# Reading a Nanobody Interface One Mutant at a Time

The target was a DUF6508 domain-containing protein from Pseudomonas.

Target sequence: MSSTISNNDLSIILTAAPDFKRLKVAGSLDKAWRQTLWLFLHVLYQQGFVLSFDWQAEFAGKEKDLADVGALRVMSLEGVRKVLTAHVRMDRLCEGHLNSIAESGYLEQLVERLNVLRS

Starting nanobody (VHH), numbered sequentially rather than by an antibody scheme: QVQLQESGGGLVQPGGSLRLSCAASGDVPSILIMGWYRQSPGKQRELVATIDVGGDTDHVYSVKGRFTISRENAKNAWYLQMNSLKPEDTGVYYCHARTNNGGQSWGQGTQVTVSS

A model of the two together, with the target as the first chain:
Amino acid sequence: MSSTISNNDLSIILTAAPDFKRLKVAGSLDKAWRQTLWLFLHVLYQQGFVLSFDWQAEFAGKEKDLADVGALRVMSLEGVRKVLTAHVRMDRLCEGHLNSIAESGYLEQLVERLNVLRS
Amino acid sequence: QVQLQESGGGLVQPGGSLRLSCAASGDVPSILIMGWYRQSPGKQRELVATIDVGGDTDHVYSVKGRFTISRENAKNAWYLQMNSLKPEDTGVYYCHARTNNGGQSWGQGTQVTVSS
Repeated sequence: MSSTISNNDLSIILTAAPDFKRLKVAGSLDKAWRQTLWLFLHVLYQQGFVLSFDWQAEFAGKEKDLADVGALRVMSLEGVRKVLTAHVRMDRLCEGHLNSIAESGYLEQLVERLNVLRS
Repeated sequence: QVQLQESGGGLVQPGGSLRLSCAASGDVPSILIMGWYRQSPGKQRELVATIDVGGDTDHVYSVKGRFTISRENAKNAWYLQMNSLKPEDTGVYYCHARTNNGGQSWGQGTQVTVSS
């Protein structure tokens, strides 16, 4: 079954992007920041962005690819979608994971790459 | 608001099996992620498995291959099938729901004891 995501779906997702300015000003424990992050996750699920695949098997031995900012610049929509899905699903297993990659700046780079890829 | 109630706990020998059930009521359509957590004596509550609205499951490494989270939409019920049980699996198992507004609900817990 195709899990193709439309440009309209991407626009909805990007409109719900987490408030990274709030993160930088108020820090990662701020309630308003965490609410924008949770709303982003909700929209990812609502728009069918979260992929159904064995993310643990696909990234086994390739864990560095999940945090490689340089690779994002050339990554396809499918690639970004898989990487973001892996982080979303890892956050379900490890409390605070998405917050951690937001603090590192990686999540903002992921969202920015999605913005570039929107046609 | 979502209300959760667990059942199916009990005493079982090492190598045995149990099936935990979680019945949900209230605003069940708002549930985005369901999970099972456990708390062993003297330890903090820890995640065991999750299932999302699309039916995708993730299990922590210590139970992968032995435990399976599942759901039955028609009954508003979620399950944890626990096979090949070990003494270290002993604890209180909690059903957990996170809703689409970020809210959380917990069940009251069901005791699982794995002992010879």

However plausible they seem, all structures and binding effects here were computed, not measured.

## 1. Position 54

The first mutant had isoleucine in place of Gly54, a CDR2 residue with no steady target contact. Predicted affinity was much higher, and this became the working design. Ile54 packed against the target's Tyr45, probably covering hydrophobic surface that glycine had left bare. The binder also gained a hydrogen bond from Asp52 to Tyr45, and contacts from Leu32 to target Leu41 and Asp56 to target Arg89.

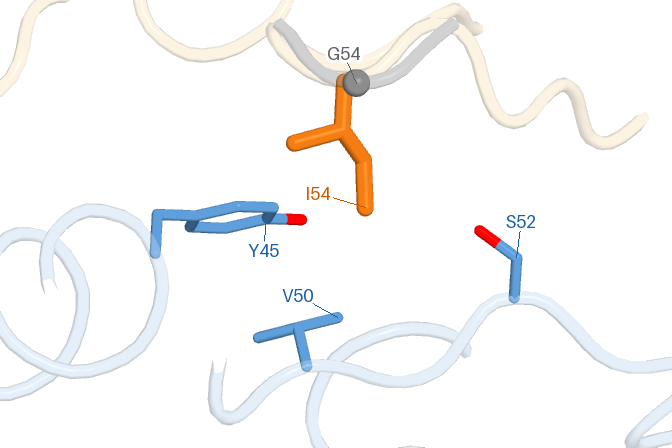
Isoleucine (new side chain, orange) in place of Gly54 (old, gray), with target Tyr45, Val50 and Ser52 (blue). In every panel, a dashed line is a polar contact in that particular model; the text counts only contacts that most of the models share.

## 2. Positions 54 and 56

Glycine went in place of Ile54, Tyr45's new partner, and asparagine in place of Asp56. This CDR2 aspartate had hydrogen-bonded to target Ser52, formed a salt bridge with Arg89 and bonded through its backbone to Arg92. The pair was predicted to be severely damaging. Asn56 kept the hydrogen bonds but not the salt bridge. The Tyr45 contacts gained earlier vanished, a plausible cause, though neither replacement was isolated.

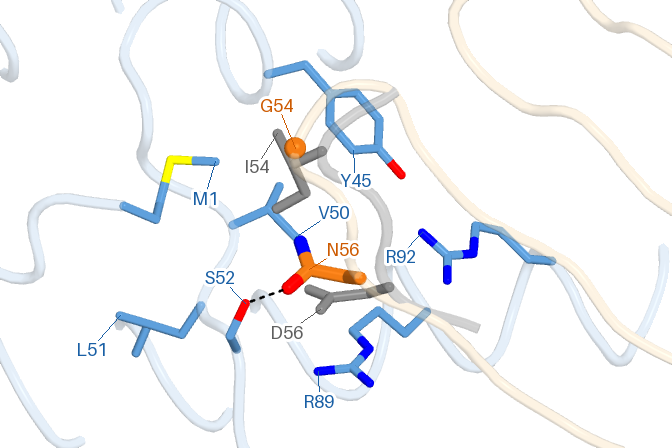
Glycine in place of Ile54 and asparagine in place of Asp56, with target Tyr45, Ser52 and Arg89.

## 3. Positions 54 and 98

This mutant combined valine in place of Ile54, beside target Tyr45, with lysine in place of Arg98, a CDR3 residue resting on target Trp38. It scored far below the working design in predicted binding. Both new residues kept those partners, so the contacts did not explain the drop.

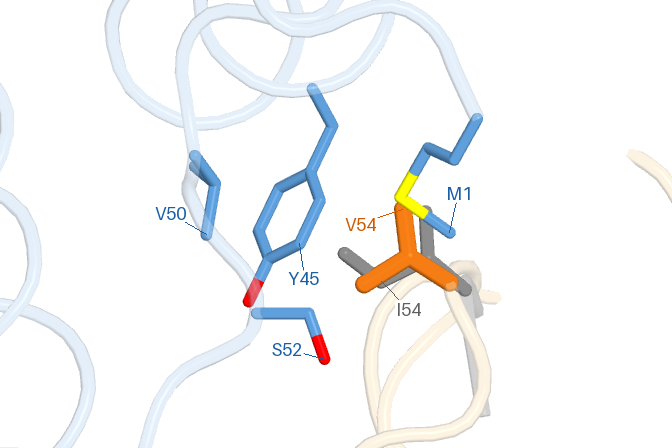
Valine in place of Ile54, with target Tyr45, Val50 and Ser52.

## 4. Position 53

Tyrosine was tried in place of Val53, another CDR2 residue against the target's Tyr45. Predicted affinity was lower. Tyr53 still touched Tyr45 and found no new partner; perhaps the larger ring fitted less comfortably.

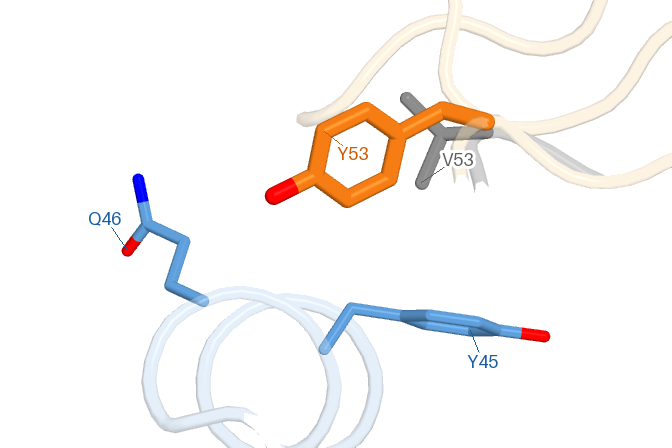
Tyrosine in place of Val53, with target Tyr45 and Gln46.

## 5. Positions 50 and 52

Asparagine went in place of Thr50 and tryptophan in place of Asp52, both in CDR2. Thr50 had hydrogen-bonded to target Arg92, while Asp52 had formed a salt bridge with it and a hydrogen bond with Tyr45. The mutant was predicted to be highly damaging and could not be docked reliably. Lost charge and added bulk were likely causes, but Asn50 may have contributed.

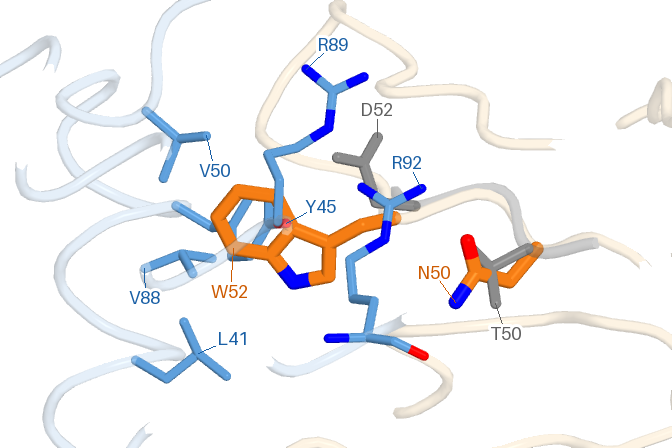
Asparagine in place of Thr50 and tryptophan in place of Asp52, overlaid on the earlier pose, with target Tyr45 and Arg92.

## 6. Position 58

Leucine was put in place of Asp58, a CDR2 residue that had formed salt bridges with target Arg89 and Arg92, hydrogen-bonded to Trp55 and touched Leu93. Predicted affinity was far lower. Leu58 retained only Leu93, and binder Thr57 lost its backbone bond to Arg89. Although Asp52 picked up a salt bridge to Arg89, it apparently could not make up for the missing carboxylate.

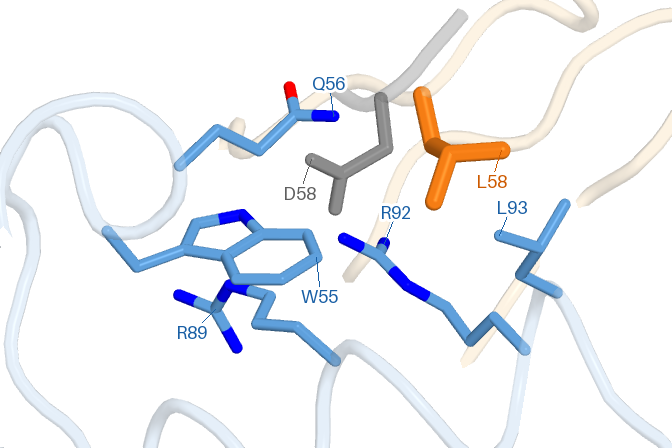
Leucine in place of Asp58, with target Trp55, Arg89, Arg92 and Leu93.

## 7. Position 58

Next came threonine in place of Asp58, the partner of the target's Trp55 and two arginines. Modelled binding scored far below the working design, and no dependable pose emerged. Polarity alone seemed insufficient: a hydroxyl can hydrogen-bond but cannot balance an arginine's charge.

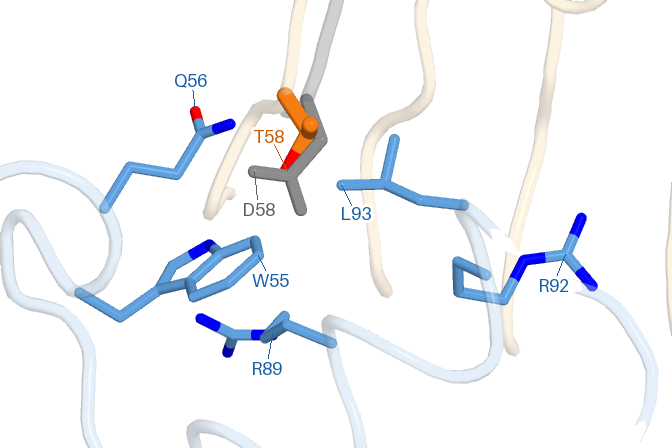
Threonine in place of Asp58, with target Trp55, Arg89 and Arg92.

## 8. Position 56

Valine stood in place of Asp56, which had bonded to target Ser52, Arg89 and Arg92. The replacement was predicted to be very damaging. Val56 kept the packing and backbone bond but lost both polar side-chain interactions, and binder Asp52 and Ile54 lost their hydrogen bond and packing, respectively, with Tyr45. A polar group here probably helped seat the loop.

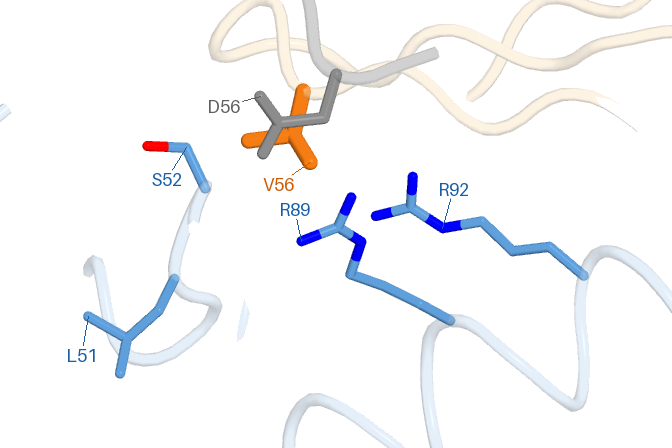
Valine in place of Asp56, with target Ser52, Arg89 and Arg92.

## 9. Positions 54 and 56

Valine in place of Ile54, which packed on target Tyr45, accompanied glutamate in place of Asp56, the partner of target Ser52 and Arg89. Predicted affinity was much lower. Glu56 preserved the polar bonds, whereas Val54 no longer held Tyr45. Valine may have been too short, though glutamate's extra length could also have shifted the loop.

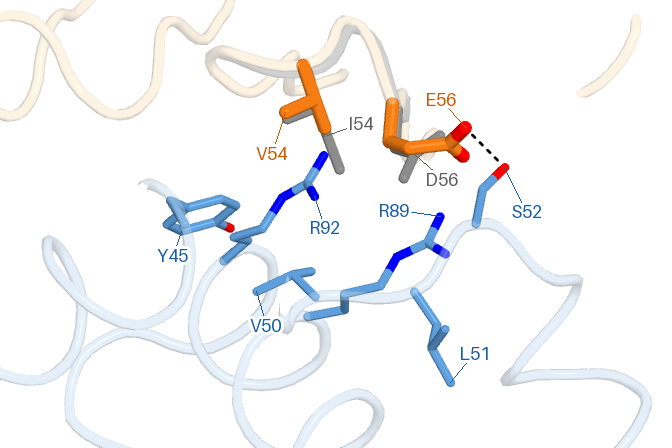
Valine in place of Ile54 and glutamate in place of Asp56, with target Tyr45, Ser52 and Arg89.

## 10. Positions 52 and 53

Serines went in place of Asp52 and Val53. Both had touched target Tyr45, and Asp52 had also paired with Arg92. The prediction put this mutant far below the working design. The binder's Ser52 still touched Tyr45 but lost its polar bonds, and Ser53 only grazed the ring. Asp56 switched its salt bridge from Arg89 to Arg92, suggesting a disturbed network.

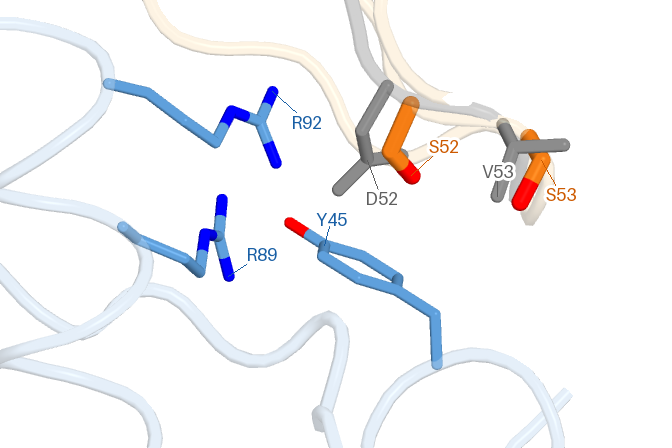
Serines in place of Asp52 and Val53, with target Tyr45, Arg89 and Arg92.

## 11. Positions 56 and 100

Asparagine went in place of Asp56, beside target Ser52 and Arg89, and glutamine in place of Asn100, a CDR3 residue against target His42. The pair was predicted to be advantageous and entered the working design. Asn56 gave up the salt bridge, kept the Ser52 bond and added one to target Leu51's backbone, which an amide can do as a donor. Gln100 kept His42 and gained a backbone bond to target Trp38. Either could have supplied the benefit.

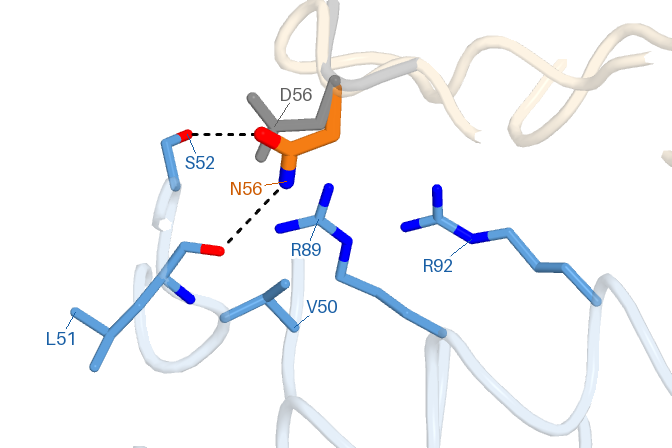
Asparagine in place of Asp56, with target Leu51, Ser52 and Arg89.

## 12. Position 99

Valine was tested in place of Thr99, whose backbone bonded CDR3 to target Trp38. It was predicted to be tolerated, with essentially no change, and was not adopted. The bond persisted, presumably because it did not need threonine's hydroxyl.

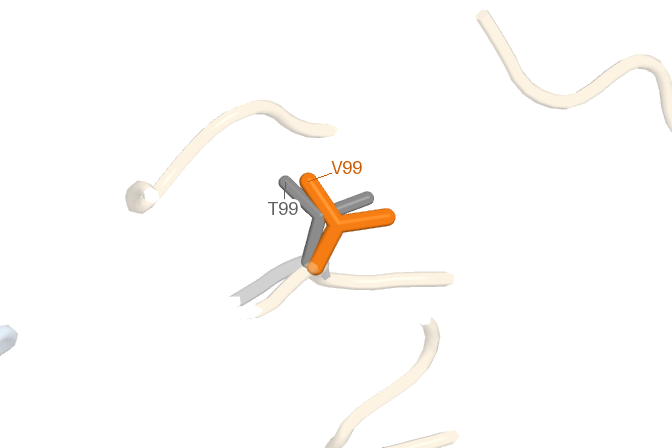
Valine in place of Thr99, with no target residue near enough to draw.

## 13. Positions 56 and 58

Arginine in place of Asn56, which bonded to target Leu51 and Ser52, came with serine in place of Asp58, which paired with Arg89 and Arg92. Predicted affinity was far lower, and the pose was uncertain. Adding a positive charge while removing a negative one probably suited this arginine-rich patch poorly.

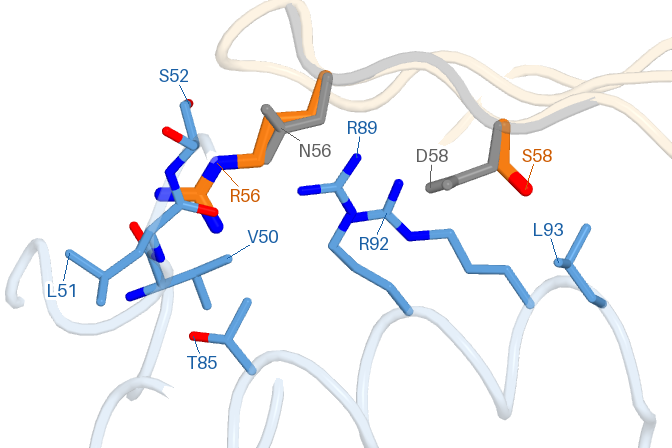
Arginine in place of Asn56 and serine in place of Asp58, overlaid on the earlier pose, with target Ser52, Arg89 and Arg92.

## 14. Positions 58 and 99

Glutamate went in place of Asp58, between target Trp55 and the arginines, and valine in place of Thr99, beside target Trp38. This mutant scored above the working design in predicted binding and succeeded it. Glu58 kept the Trp55 bond and Arg89 salt bridge, lost the Arg92 bridge, and packed against all three and Leu93. Since Val99 alone had been neutral, the longer acid was the likely source of the gain.

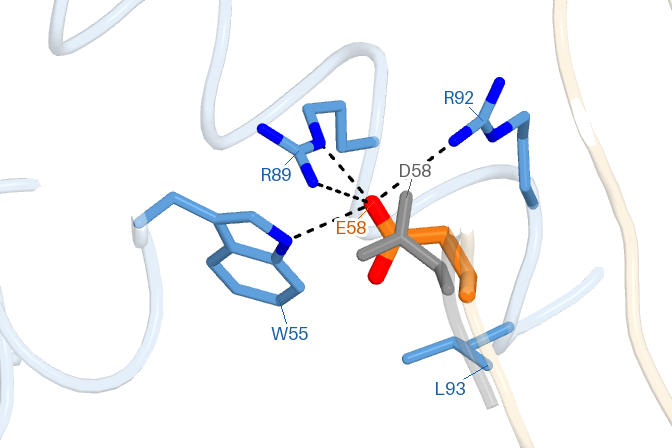
Glutamate in place of Asp58, with target Trp55, Arg89, Arg92 and Leu93.

## 15. Position 52

Serine alone was tried in place of Asp52, which linked target Tyr45 and Arg92. It was predicted to be severely damaging. The nanobody adopted a different pose, with the serine against target Thr15, suggesting that the aspartate had anchored the original arrangement.

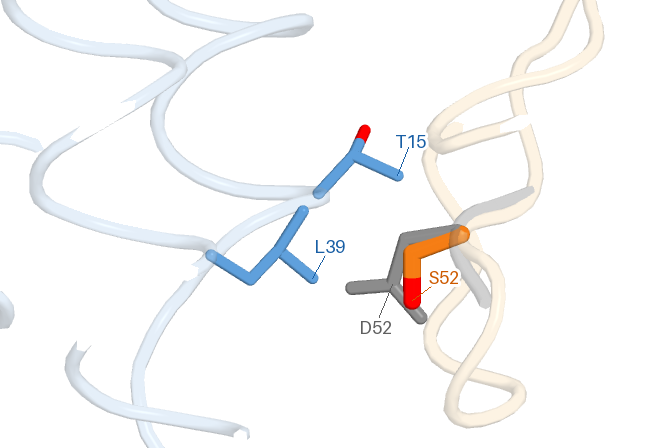
Serine in place of Asp52, with the old binder overlaid on the new pose, near target Thr15 and Leu39.

## 16. Position 101

This mutant had serine in place of Asn101, a CDR3 residue bonded through its backbone to target Gln35. Predicted affinity was about level, so the working design kept asparagine. The bond survived, and the side chain seemed to matter little.

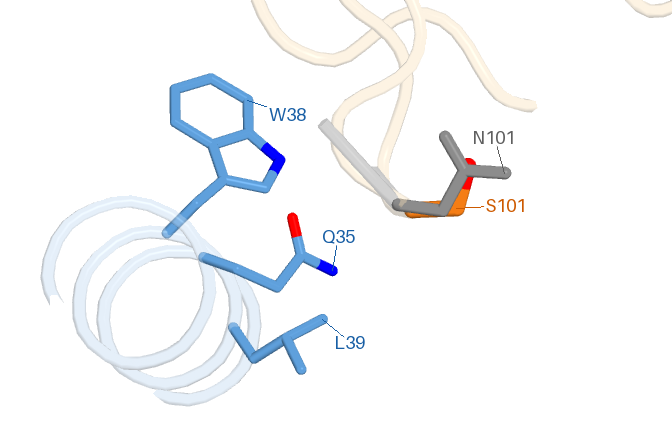
Serine in place of Asn101, with target Gln35, Trp38 and Leu39.

## 17. Positions 100 and 102

Threonine went in place of Gln100, which contacted target Trp38 and His42, and aspartate in place of Gly102, a CDR3 residue that only brushed Trp38. The pair was predicted to be damaging. Thr100 kept both contacts and Asp102 packed on Trp38, but binder Asn101 lost its bond to target Gln35. Either replacement might have strained the loop.

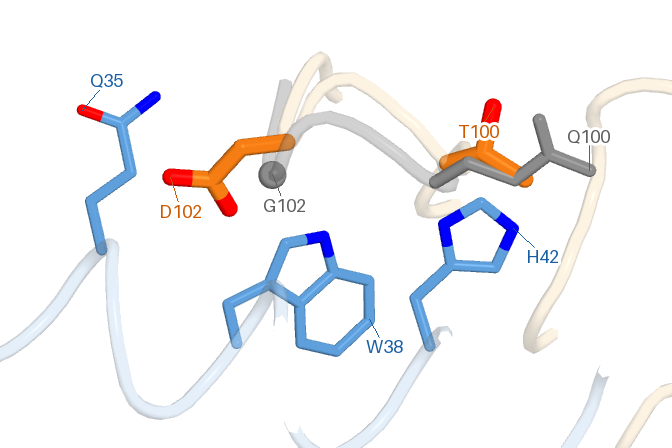
Threonine in place of Gln100 and aspartate in place of Gly102, with target Gln35, Trp38 and His42.

## 18. Positions 58 and 100

Asparagine in place of Glu58, the partner of target Trp55 and Arg89, was combined with phenylalanine in place of Gln100, beside target His42. Predicted affinity was much lower, with no trustworthy pose. This matched every earlier loss of the acid at 58, although phenylalanine's share was unknown.

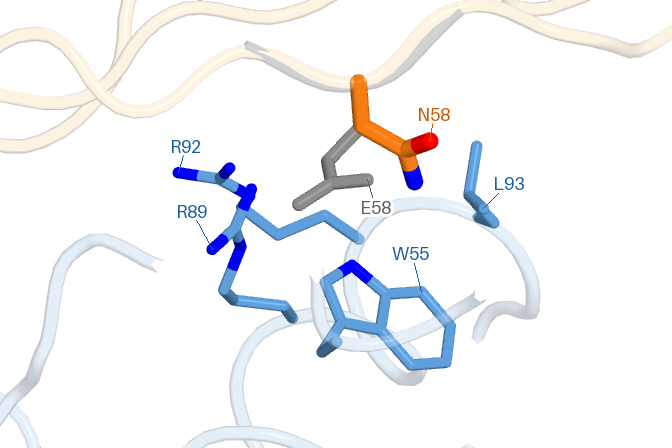
Asparagine in place of Glu58, overlaid on the earlier pose, with target Trp55, Arg89 and Arg92.

## 19. Positions 54 and 56

Leucine went in place of Ile54, which by now touched target Tyr45 and Val50, and aspartate in place of Asn56, which bonded to target Leu51 and Ser52. The pair was predicted to be tolerated without real gain, and the working design stood. Leu54 kept both partners, while Asp56 traded the Leu51 bond for an Arg89 salt bridge, perhaps an even exchange.

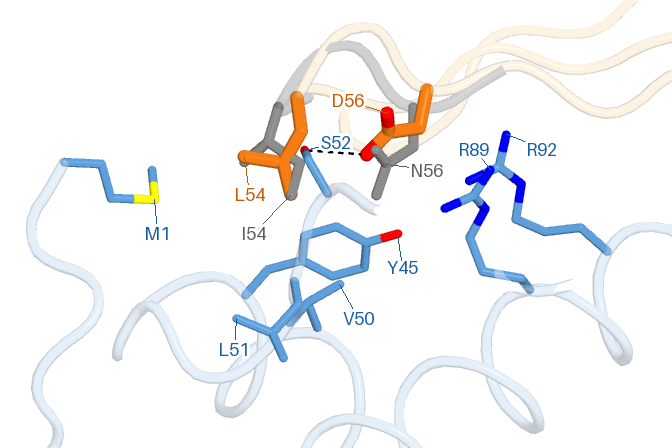
Leucine in place of Ile54 and aspartate in place of Asn56, with target Tyr45, Val50, Leu51 and Arg89.

## What the predictions favored

The best design was mutant 14, carrying Ile54, Asn56, Glu58, Val99 and Gln100. Its predicted affinity was far higher than at the start, and its interface was modelled with confidence.

Final sequence: QVQLQESGGGLVQPGGSLRLSCAASGDVPSILIMGWYRQSPGKQRELVATIDVIGNTEHVYSVKGRFTISRENAKNAWYLQMNSLKPEDTGVYYCHARVQNGGQSWGQGTQVTVSS

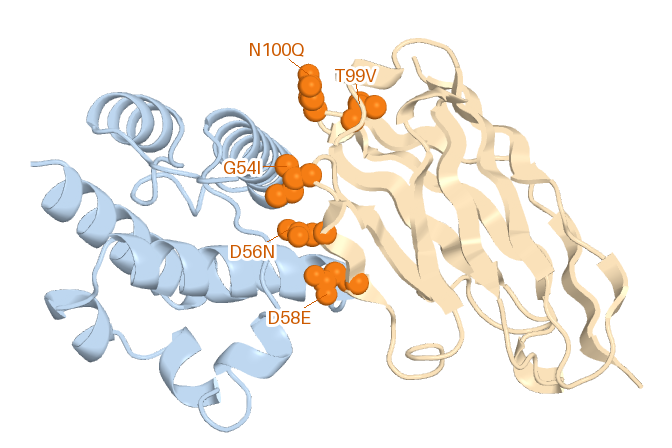
The final complex, with the target pale blue, the binder pale orange and changed side chains as orange spheres.

CDR2 carried most of the interface. The predictions favored two acids facing the target's arginines: aspartate at 52, linking Arg92 and Tyr45, and glutamate at 58, linking Arg89 and Trp55. They also favored isoleucine, or possibly leucine, at 54 against target Tyr45 and Val50, compact valine at 53, and asparagine or aspartate at 56 to bond with target Ser52.

CDR3 held target Gln35, Trp38 and His42, largely through backbone bonds, and positions 99 and 101 accepted conservative replacements. Arg98, Gln100 and Gly102 looked worth keeping, though none was tested alone. The changes to avoid, by these predictions, were removing either acid, shrinking position 54, putting a bulky ring at 53 and making position 56 hydrophobic.